Scientist: The target is the tRNA-binding domain of the phenylalanine--tRNA ligase beta subunit from Thermotoga maritima: FNVSGEIITARVIERFDHPASEKLIVCKVDTGKRIYTVITADKTVNEGDYVILALEGATLNNGLKIEPREFKGVISEGMLCSLEELGLEEKSDRVYRFPDPVELGVNVV

The starting nanobody, numbered sequentially rather than by an antibody scheme, is: QLQLVESGGGLVQAGGSMRLSCAASRNTFSYIVGWHRQAPGKQRELVAKILEQITSYADSVKGRFTISRDNTKNTVYLQMNSLKVEDTAVYYCAAEDEDTDDQYWGQGTQVTVSS

Backbone model:
Amino acid sequence: FNVSGEIITARVIERFDHPASEKLIVCKVDTGKRIYTVITADKTVNEGDYVILALEGATLNNGLKIEPREFKGVISEGMLCSLEELGLEEKSDRVYRFPDPVELGVNVV
Amino acid sequence: QLQLVESGGGLVQAGGSMRLSCAASRNTFSYIVGWHRQAPGKQRELVAKILEQITSYADSVKGRFTISRDNTKNTVYLQMNSLKVEDTAVYYCAAEDEDTDDQYWGQGTQVTVSS
């Protein structure tokens, strides 16, 4: 179990299709202090969702190290996590969403 | 230059199970990784694919096959249950880079389902 770095609560405030990829969406994600642009393959993510955002420098349970990445002209500044990536045991087929609103910007690790 | 190596194929009796592995030379979380199959005399068809947390399946295998990954091992799996003779094919692992659209293919592994 090796999860470290800035992995925080956040809220999706905008969601739109990636202009150059039919498989991806672009989200504007608010941490309470800053809004990040984050790309995800999970098209079920929508405005108003409360999510877990891993930022640059974070290491997830699957060994993935988070860094800004460009996808066809749009830079993704982080990653929206599932519970599987956090090592919380559930086999996950989508981005985790809190069932109720949560305080933004709270480190979940 | 991404390298993919399939393993786990072989002979299995109808109704049986088999797990295929696709070992990658580096992490493929942001790639579309898919399993394709080609039966003799038929066109290659997509069986299952995974991109990040998102999976999809061909109708012919839904409920019987499961694609999954272990990023600590850079490996994507295809768990095949309730196998049928018509699942007999060479199974190929493929990965597509979502930024560049470059595609990478393994050499394939034979799956033979006997009745």

Colleague: All the structures and binding effects we discuss come from computation, not measurement.

Scientist: Is it true that S30N, in the binder's CDR1, binds more poorly than the starting design?

Colleague: Yes, it is predicted to. Asparagine is a little bulkier than serine, but neither design is placed reliably on the target, so no contact explains the difference. The start remains our reference.

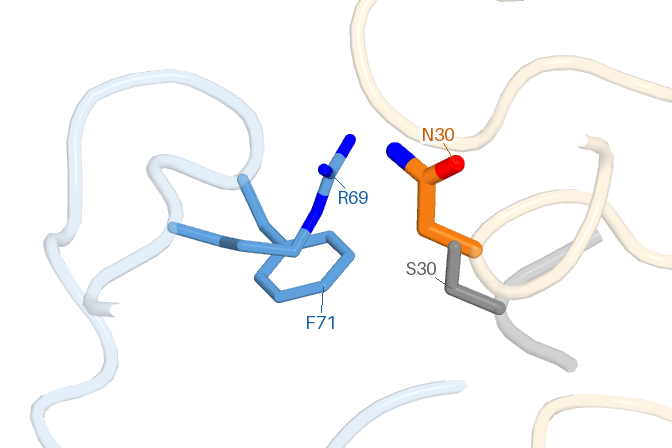
Binder mutation S30N, with the old side chain in gray, the new one in orange, and target R69 and F71 in blue. Only one of the repeated predictions is pictured each time, with dashes for its possible hydrogen bonds; the text goes by what most predictions agree on, which may be fewer bonds.

Scientist: Is binding better after F29N, next door, or not?

Colleague: Not better; it is predicted to be worse. A polar amide replaces an aromatic ring, which may remove useful hydrophobic surface, though both binding modes are uncertain.

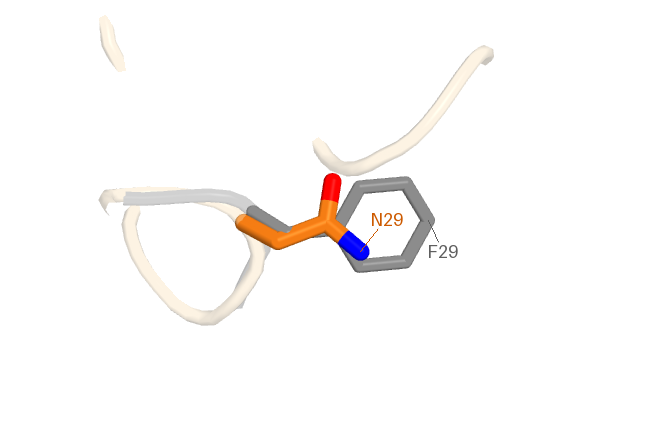
Binder mutation F29N, with the old binder laid onto the new pose.

Scientist: Verdict on I54V, in CDR2?

Colleague: Beneficial, by the prediction. The binder now has a well-defined position, with its valine against target A41 and D42. Valine keeps isoleucine's branched, nonpolar character with one carbon fewer, which may suit a tight space. This design becomes the reference.

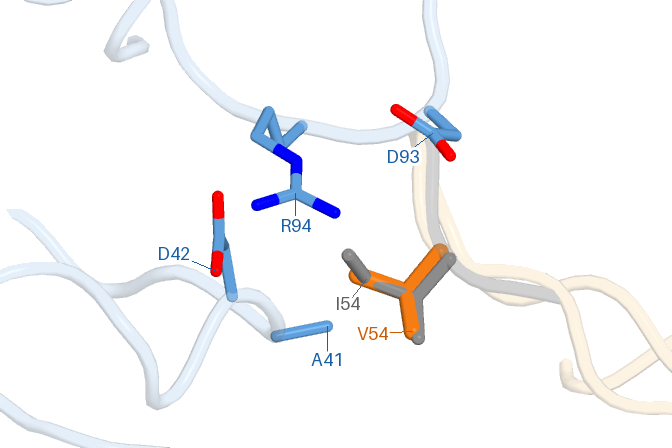
Binder mutation I54V with target A41, D42, D93 and R94.

Scientist: Does Q53L, also in CDR2, bind more poorly than that reference?

Colleague: Yes, modelled binding is weaker. Binder Q53 hydrogen-bonds to target E85 and the backbone of L80, and rests against E85 and D93. Leucine's side chain cannot form those bonds, which may be why the placement becomes uncertain.

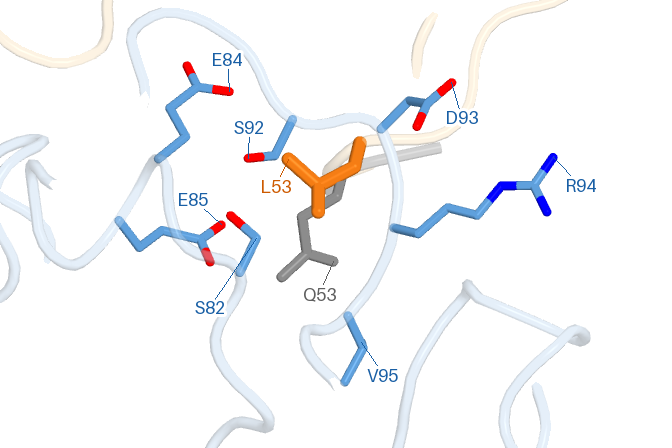
Binder mutation Q53L with target S82, E85 and D93.

Scientist: Is binding better after D99V, in CDR3, or not?

Colleague: It is predicted to be far worse. Binder D99 lies against target F71 and hydrogen-bonds to the backbone of K72. Valine has no side-chain oxygen to accept a hydrogen bond, and no dependable binding mode emerges.

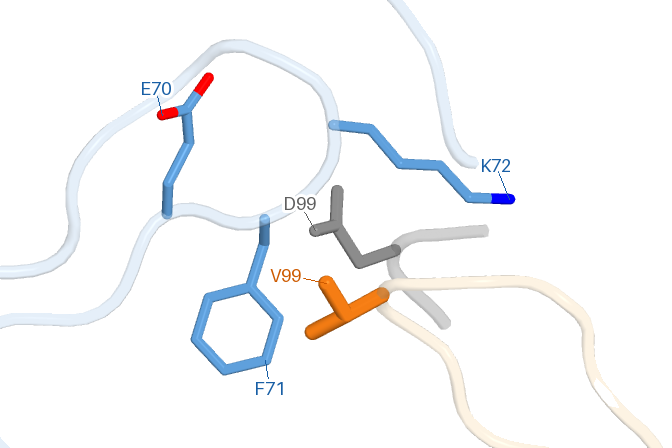
Binder mutation D99V with target E70, F71 and K72.

Scientist: Verdict on D99G?

Colleague: Strongly detrimental in the prediction, with the complex again unresolved. Glycine leaves no side chain to meet target F71 and K72, and may loosen the loop. That suggests valine's branched shape is not the whole problem.

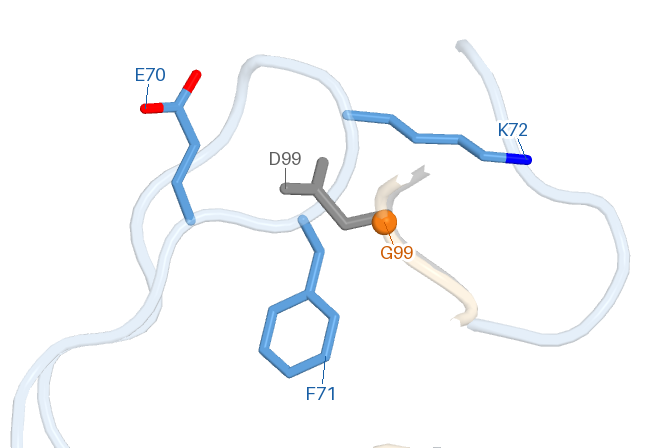
Binder mutation D99G with target E70, F71 and K72.

Scientist: Is it true that V54N binds more poorly than the reference?

Colleague: Yes, far more poorly, as modelled. Binder V54 sits against target A41 and D42, whereas the asparagine design cannot be placed with confidence. The two residues are similar in size, so polarity or shape probably matters.

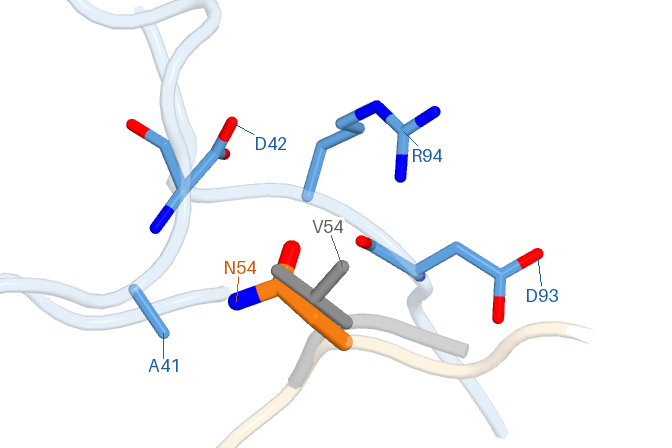
Binder mutation V54N with target A41, D42, D93 and R94.

Scientist: Does L51K, in CDR2, improve binding, or not?

Colleague: No, computed binding is much worse. Binder L51 contacts target A41, and with lysine the arrangement becomes unreliable. A positive charge is plausibly unwelcome against that small nonpolar residue, especially with target K23 nearby.

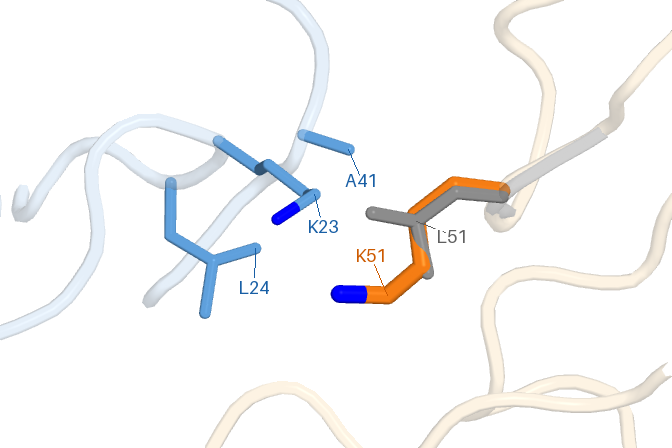
Binder mutation L51K laid onto the earlier design's pose, with target K23, L24 and A41.

Scientist: What is the verdict on D99Y?

Colleague: Very detrimental, the prediction says. Tyrosine could in principle stack with target F71, but no trustworthy complex results. With small, branched and aromatic replacements all faring badly, aspartate's bond to the target K72 backbone looks important.

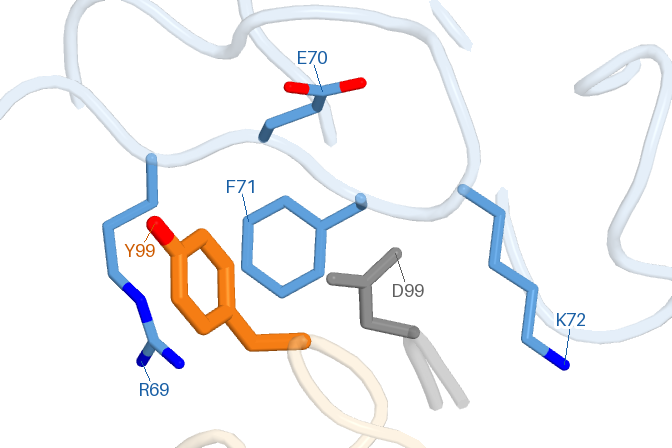
Binder mutation D99Y with target R69, E70, F71 and K72.

Scientist: Does F29N bind more poorly than the reference when both carry V54?

Colleague: Yes, predicted binding drops. Binder F29 lies against target L64 and M79, while asparagine reaches only L64. In the binder's framework, N71 gains a backbone hydrogen bond with target N62 and contact with L64, and binder T72 meets target G63. However, binder E52 loses its packing against target A41, and binder Q53 its bond to target E85. The ring may help seat the whole binder.

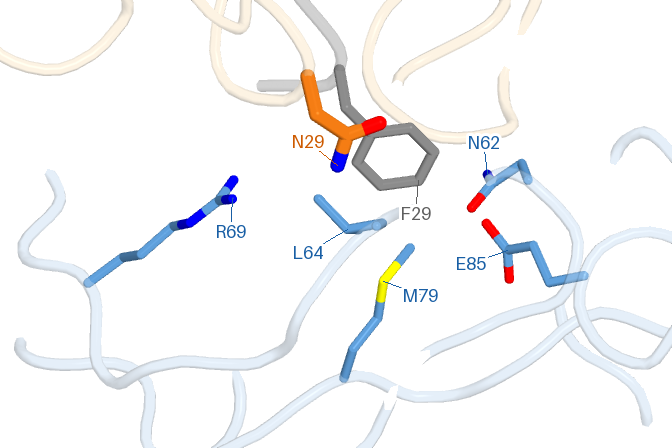
Binder mutation F29N with target N62, L64, M79 and E85.

Scientist: Is binding better after Q53S, or not?

Colleague: It is expected to be far worse, and the binder's position becomes doubtful. Serine is polar, but probably too short to bridge target L80 and E85 as glutamine does. Taken with leucine, this suggests the site needs both reach and hydrogen bonding.

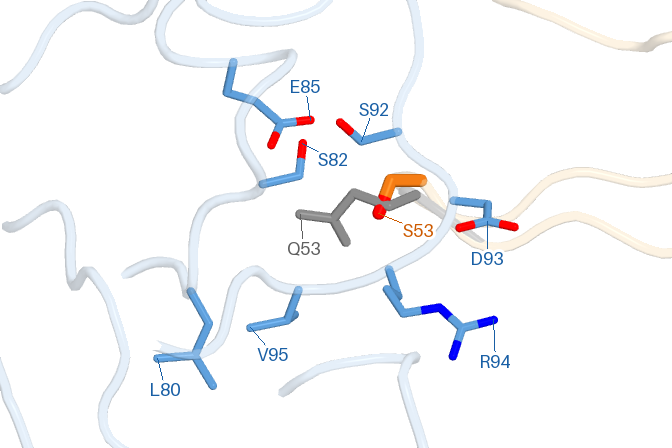
Binder mutation Q53S laid onto the earlier design's pose, with target L80, E85 and D93.

Scientist: Verdict on E98P, in CDR3?

Colleague: Detrimental, as computed. Binder E98 only grazes target S21, K23, F71 and K72, yet proline leaves the binding mode unsettled. Such light contacts explain little; lost charge or a constrained backbone could be responsible.

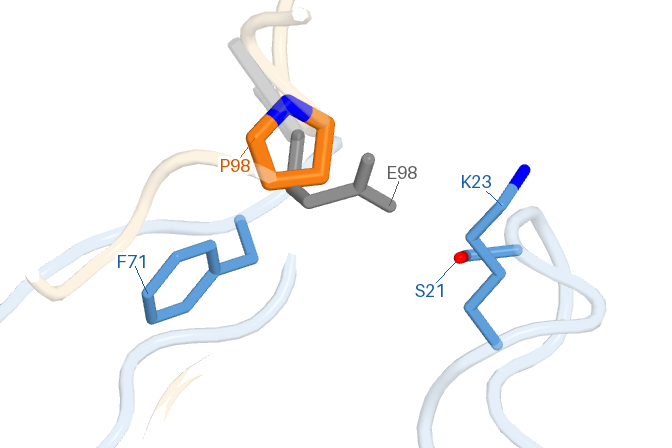
Binder mutation E98P with target S21, K23 and F71.

Scientist: Is it true that E98D binds more poorly than the reference?

Colleague: Yes, according to the prediction. Aspartate keeps the charge and still brushes target S21, K23 and K72, trading a faint contact with F71 for one with L24. Its shorter reach may matter, but the contacts offer no clear cause.

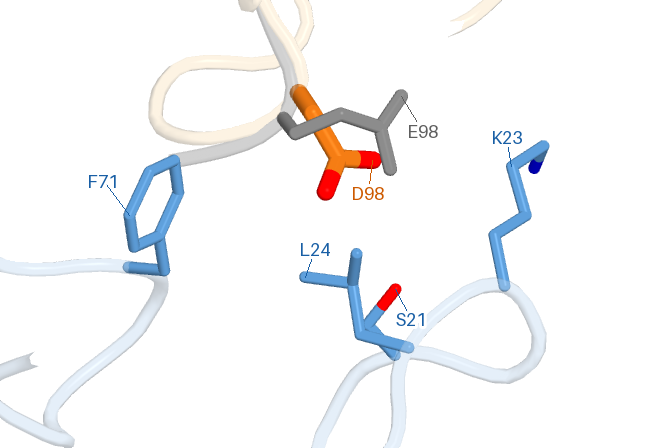
Binder mutation E98D with target S21, K23, L24 and F71.

Scientist: Is binding better after D101E, further along CDR3, or not?

Colleague: No, it is modelled as worse. Binder D101 forms a salt bridge with target K72. Glutamate has the same charge, yet the complex becomes uncertain, so its extra carbon may misplace the carboxylate.

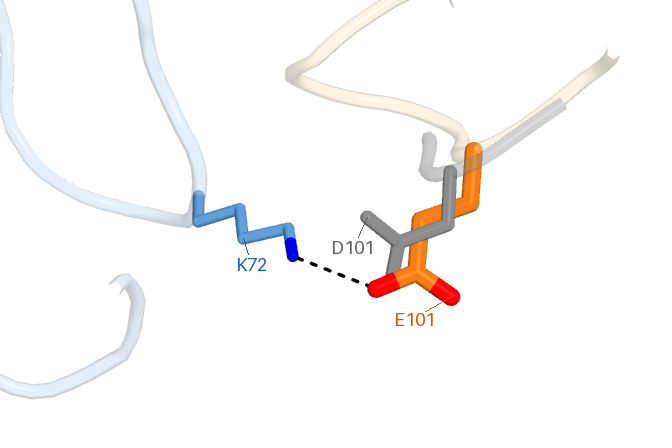
Binder mutation D101E with target K72.

Scientist: Verdict on I32E, in CDR1?

Colleague: Strongly beneficial in the prediction. Binder I32 simply rests against target K23; glutamate keeps that contact and adds a salt bridge. Binder E96 also gains a salt bridge to that lysine, and binder E98 settles against it. This acidic cluster around a positive charge probably accounts for the gain. The reference now carries E32 and V54.

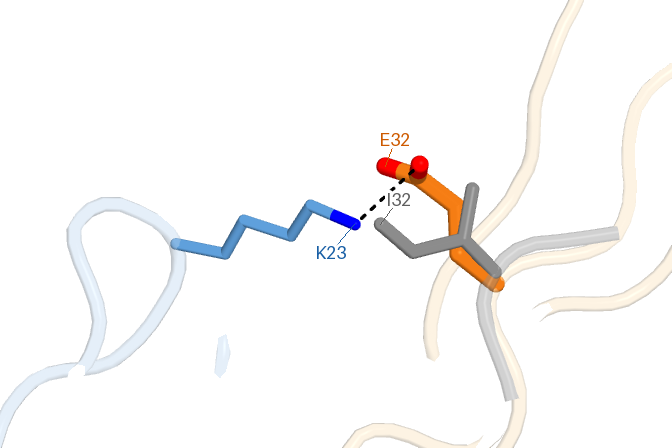
Binder mutation I32E with target K23.

Scientist: Does E98Y bind more poorly than this new reference?

Colleague: Yes, predicted binding is far weaker. Binder E98 now contacts target F71 and forms a salt bridge with K23. Tyrosine meets target L24 and F71 but gives up the bridge, which is the likely cost. Elsewhere, binder T66 gains contact with target K91, while binder N71 and D99 lose contact with target N62 and E70, respectively.

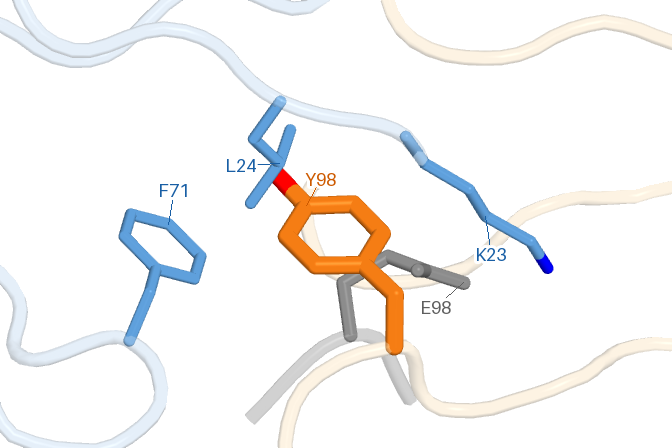
Binder mutation E98Y with target K23, L24 and F71.

Scientist: Is binding better after E52F, in CDR2, or not?

Colleague: Better, yes, as modelled. Binder E52 touches target A41 and hydrogen-bonds to its backbone. Phenylalanine forfeits that bond but spreads across target I39, T40, A41 and F71. Covering this largely nonpolar patch seems worth the trade, and F52 joins the reference.

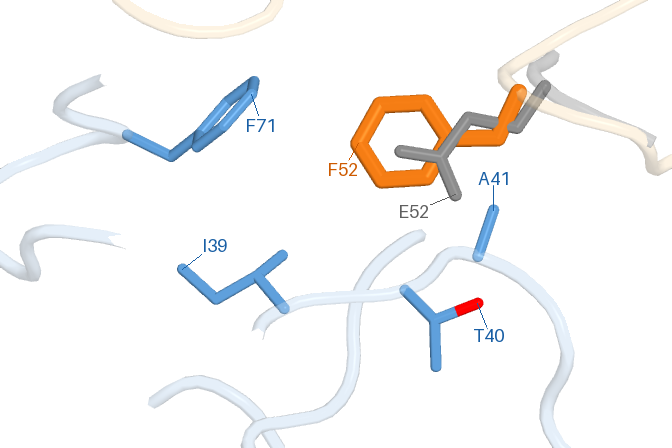
Binder mutation E52F with target I39, T40, A41 and F71.

Scientist: Verdict on V54S?

Colleague: Detrimental, by the prediction. Valine contacts both target A41 and D42, while the smaller, polar serine keeps only A41. Alongside isoleucine and asparagine, this points to a preference for a compact nonpolar side chain that still fills the space. V54 stays.

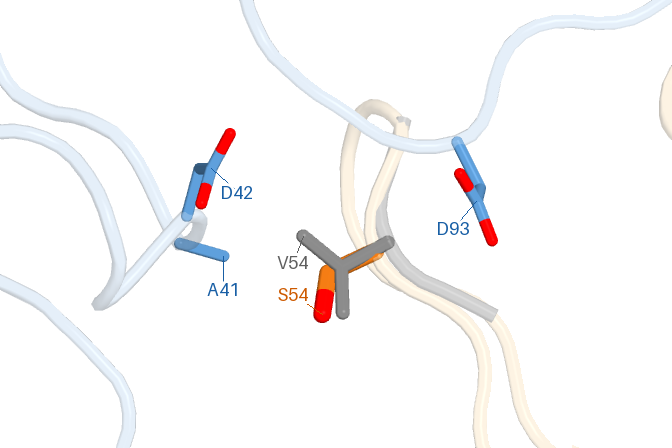
Binder mutation V54S with target A41, D42 and D93.

Scientist: Which design comes out best overall?

Colleague: The one combining I32E, E52F and I54V. It has a confidently modelled interface and is predicted to bind far better than the start: QLQLVESGGGLVQAGGSMRLSCAASRNTFSYEVGWHRQAPGKQRELVAKILFQVTSYADSVKGRFTISRDNTKNTVYLQMNSLKVEDTAVYYCAAEDEDTDDQYWGQGTQVTVSS

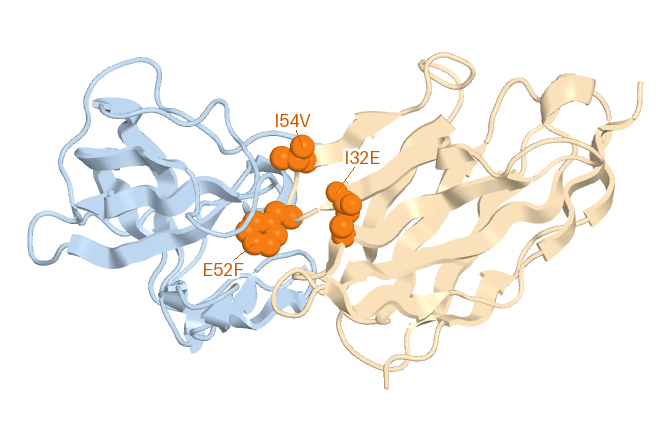
The whole final complex, with the target in pale blue, the binder in pale orange, and the side chains that differ from the start as orange spheres.

Scientist: So what does this target want from a binder?

Colleague: The predictions favor acidic side chains facing the target's lysines: binder E32, E96 and E98 around target K23, and binder D101 paired with target K72, whose backbone bonds to binder D99. Length appears to count as well as charge, with glutamate preferred at 98 and aspartate at 101.

They also favor nonpolar cover: binder F29 on target L64 and M79, binder F52 across target I39 to A41 and F71, and binder L51 and V54 around target A41. At binder position 53, glutamine supplies hydrogen bonds to target E85 and the L80 backbone. Binder S30, which ends up against target F71, is preferred to asparagine, though that comparison comes only from the starting design.

They argue against giving up the binder's acids at 98 or 99, putting polar or charged residues at 29, 51 or 54, and making the side chain at 53 short or nonpolar.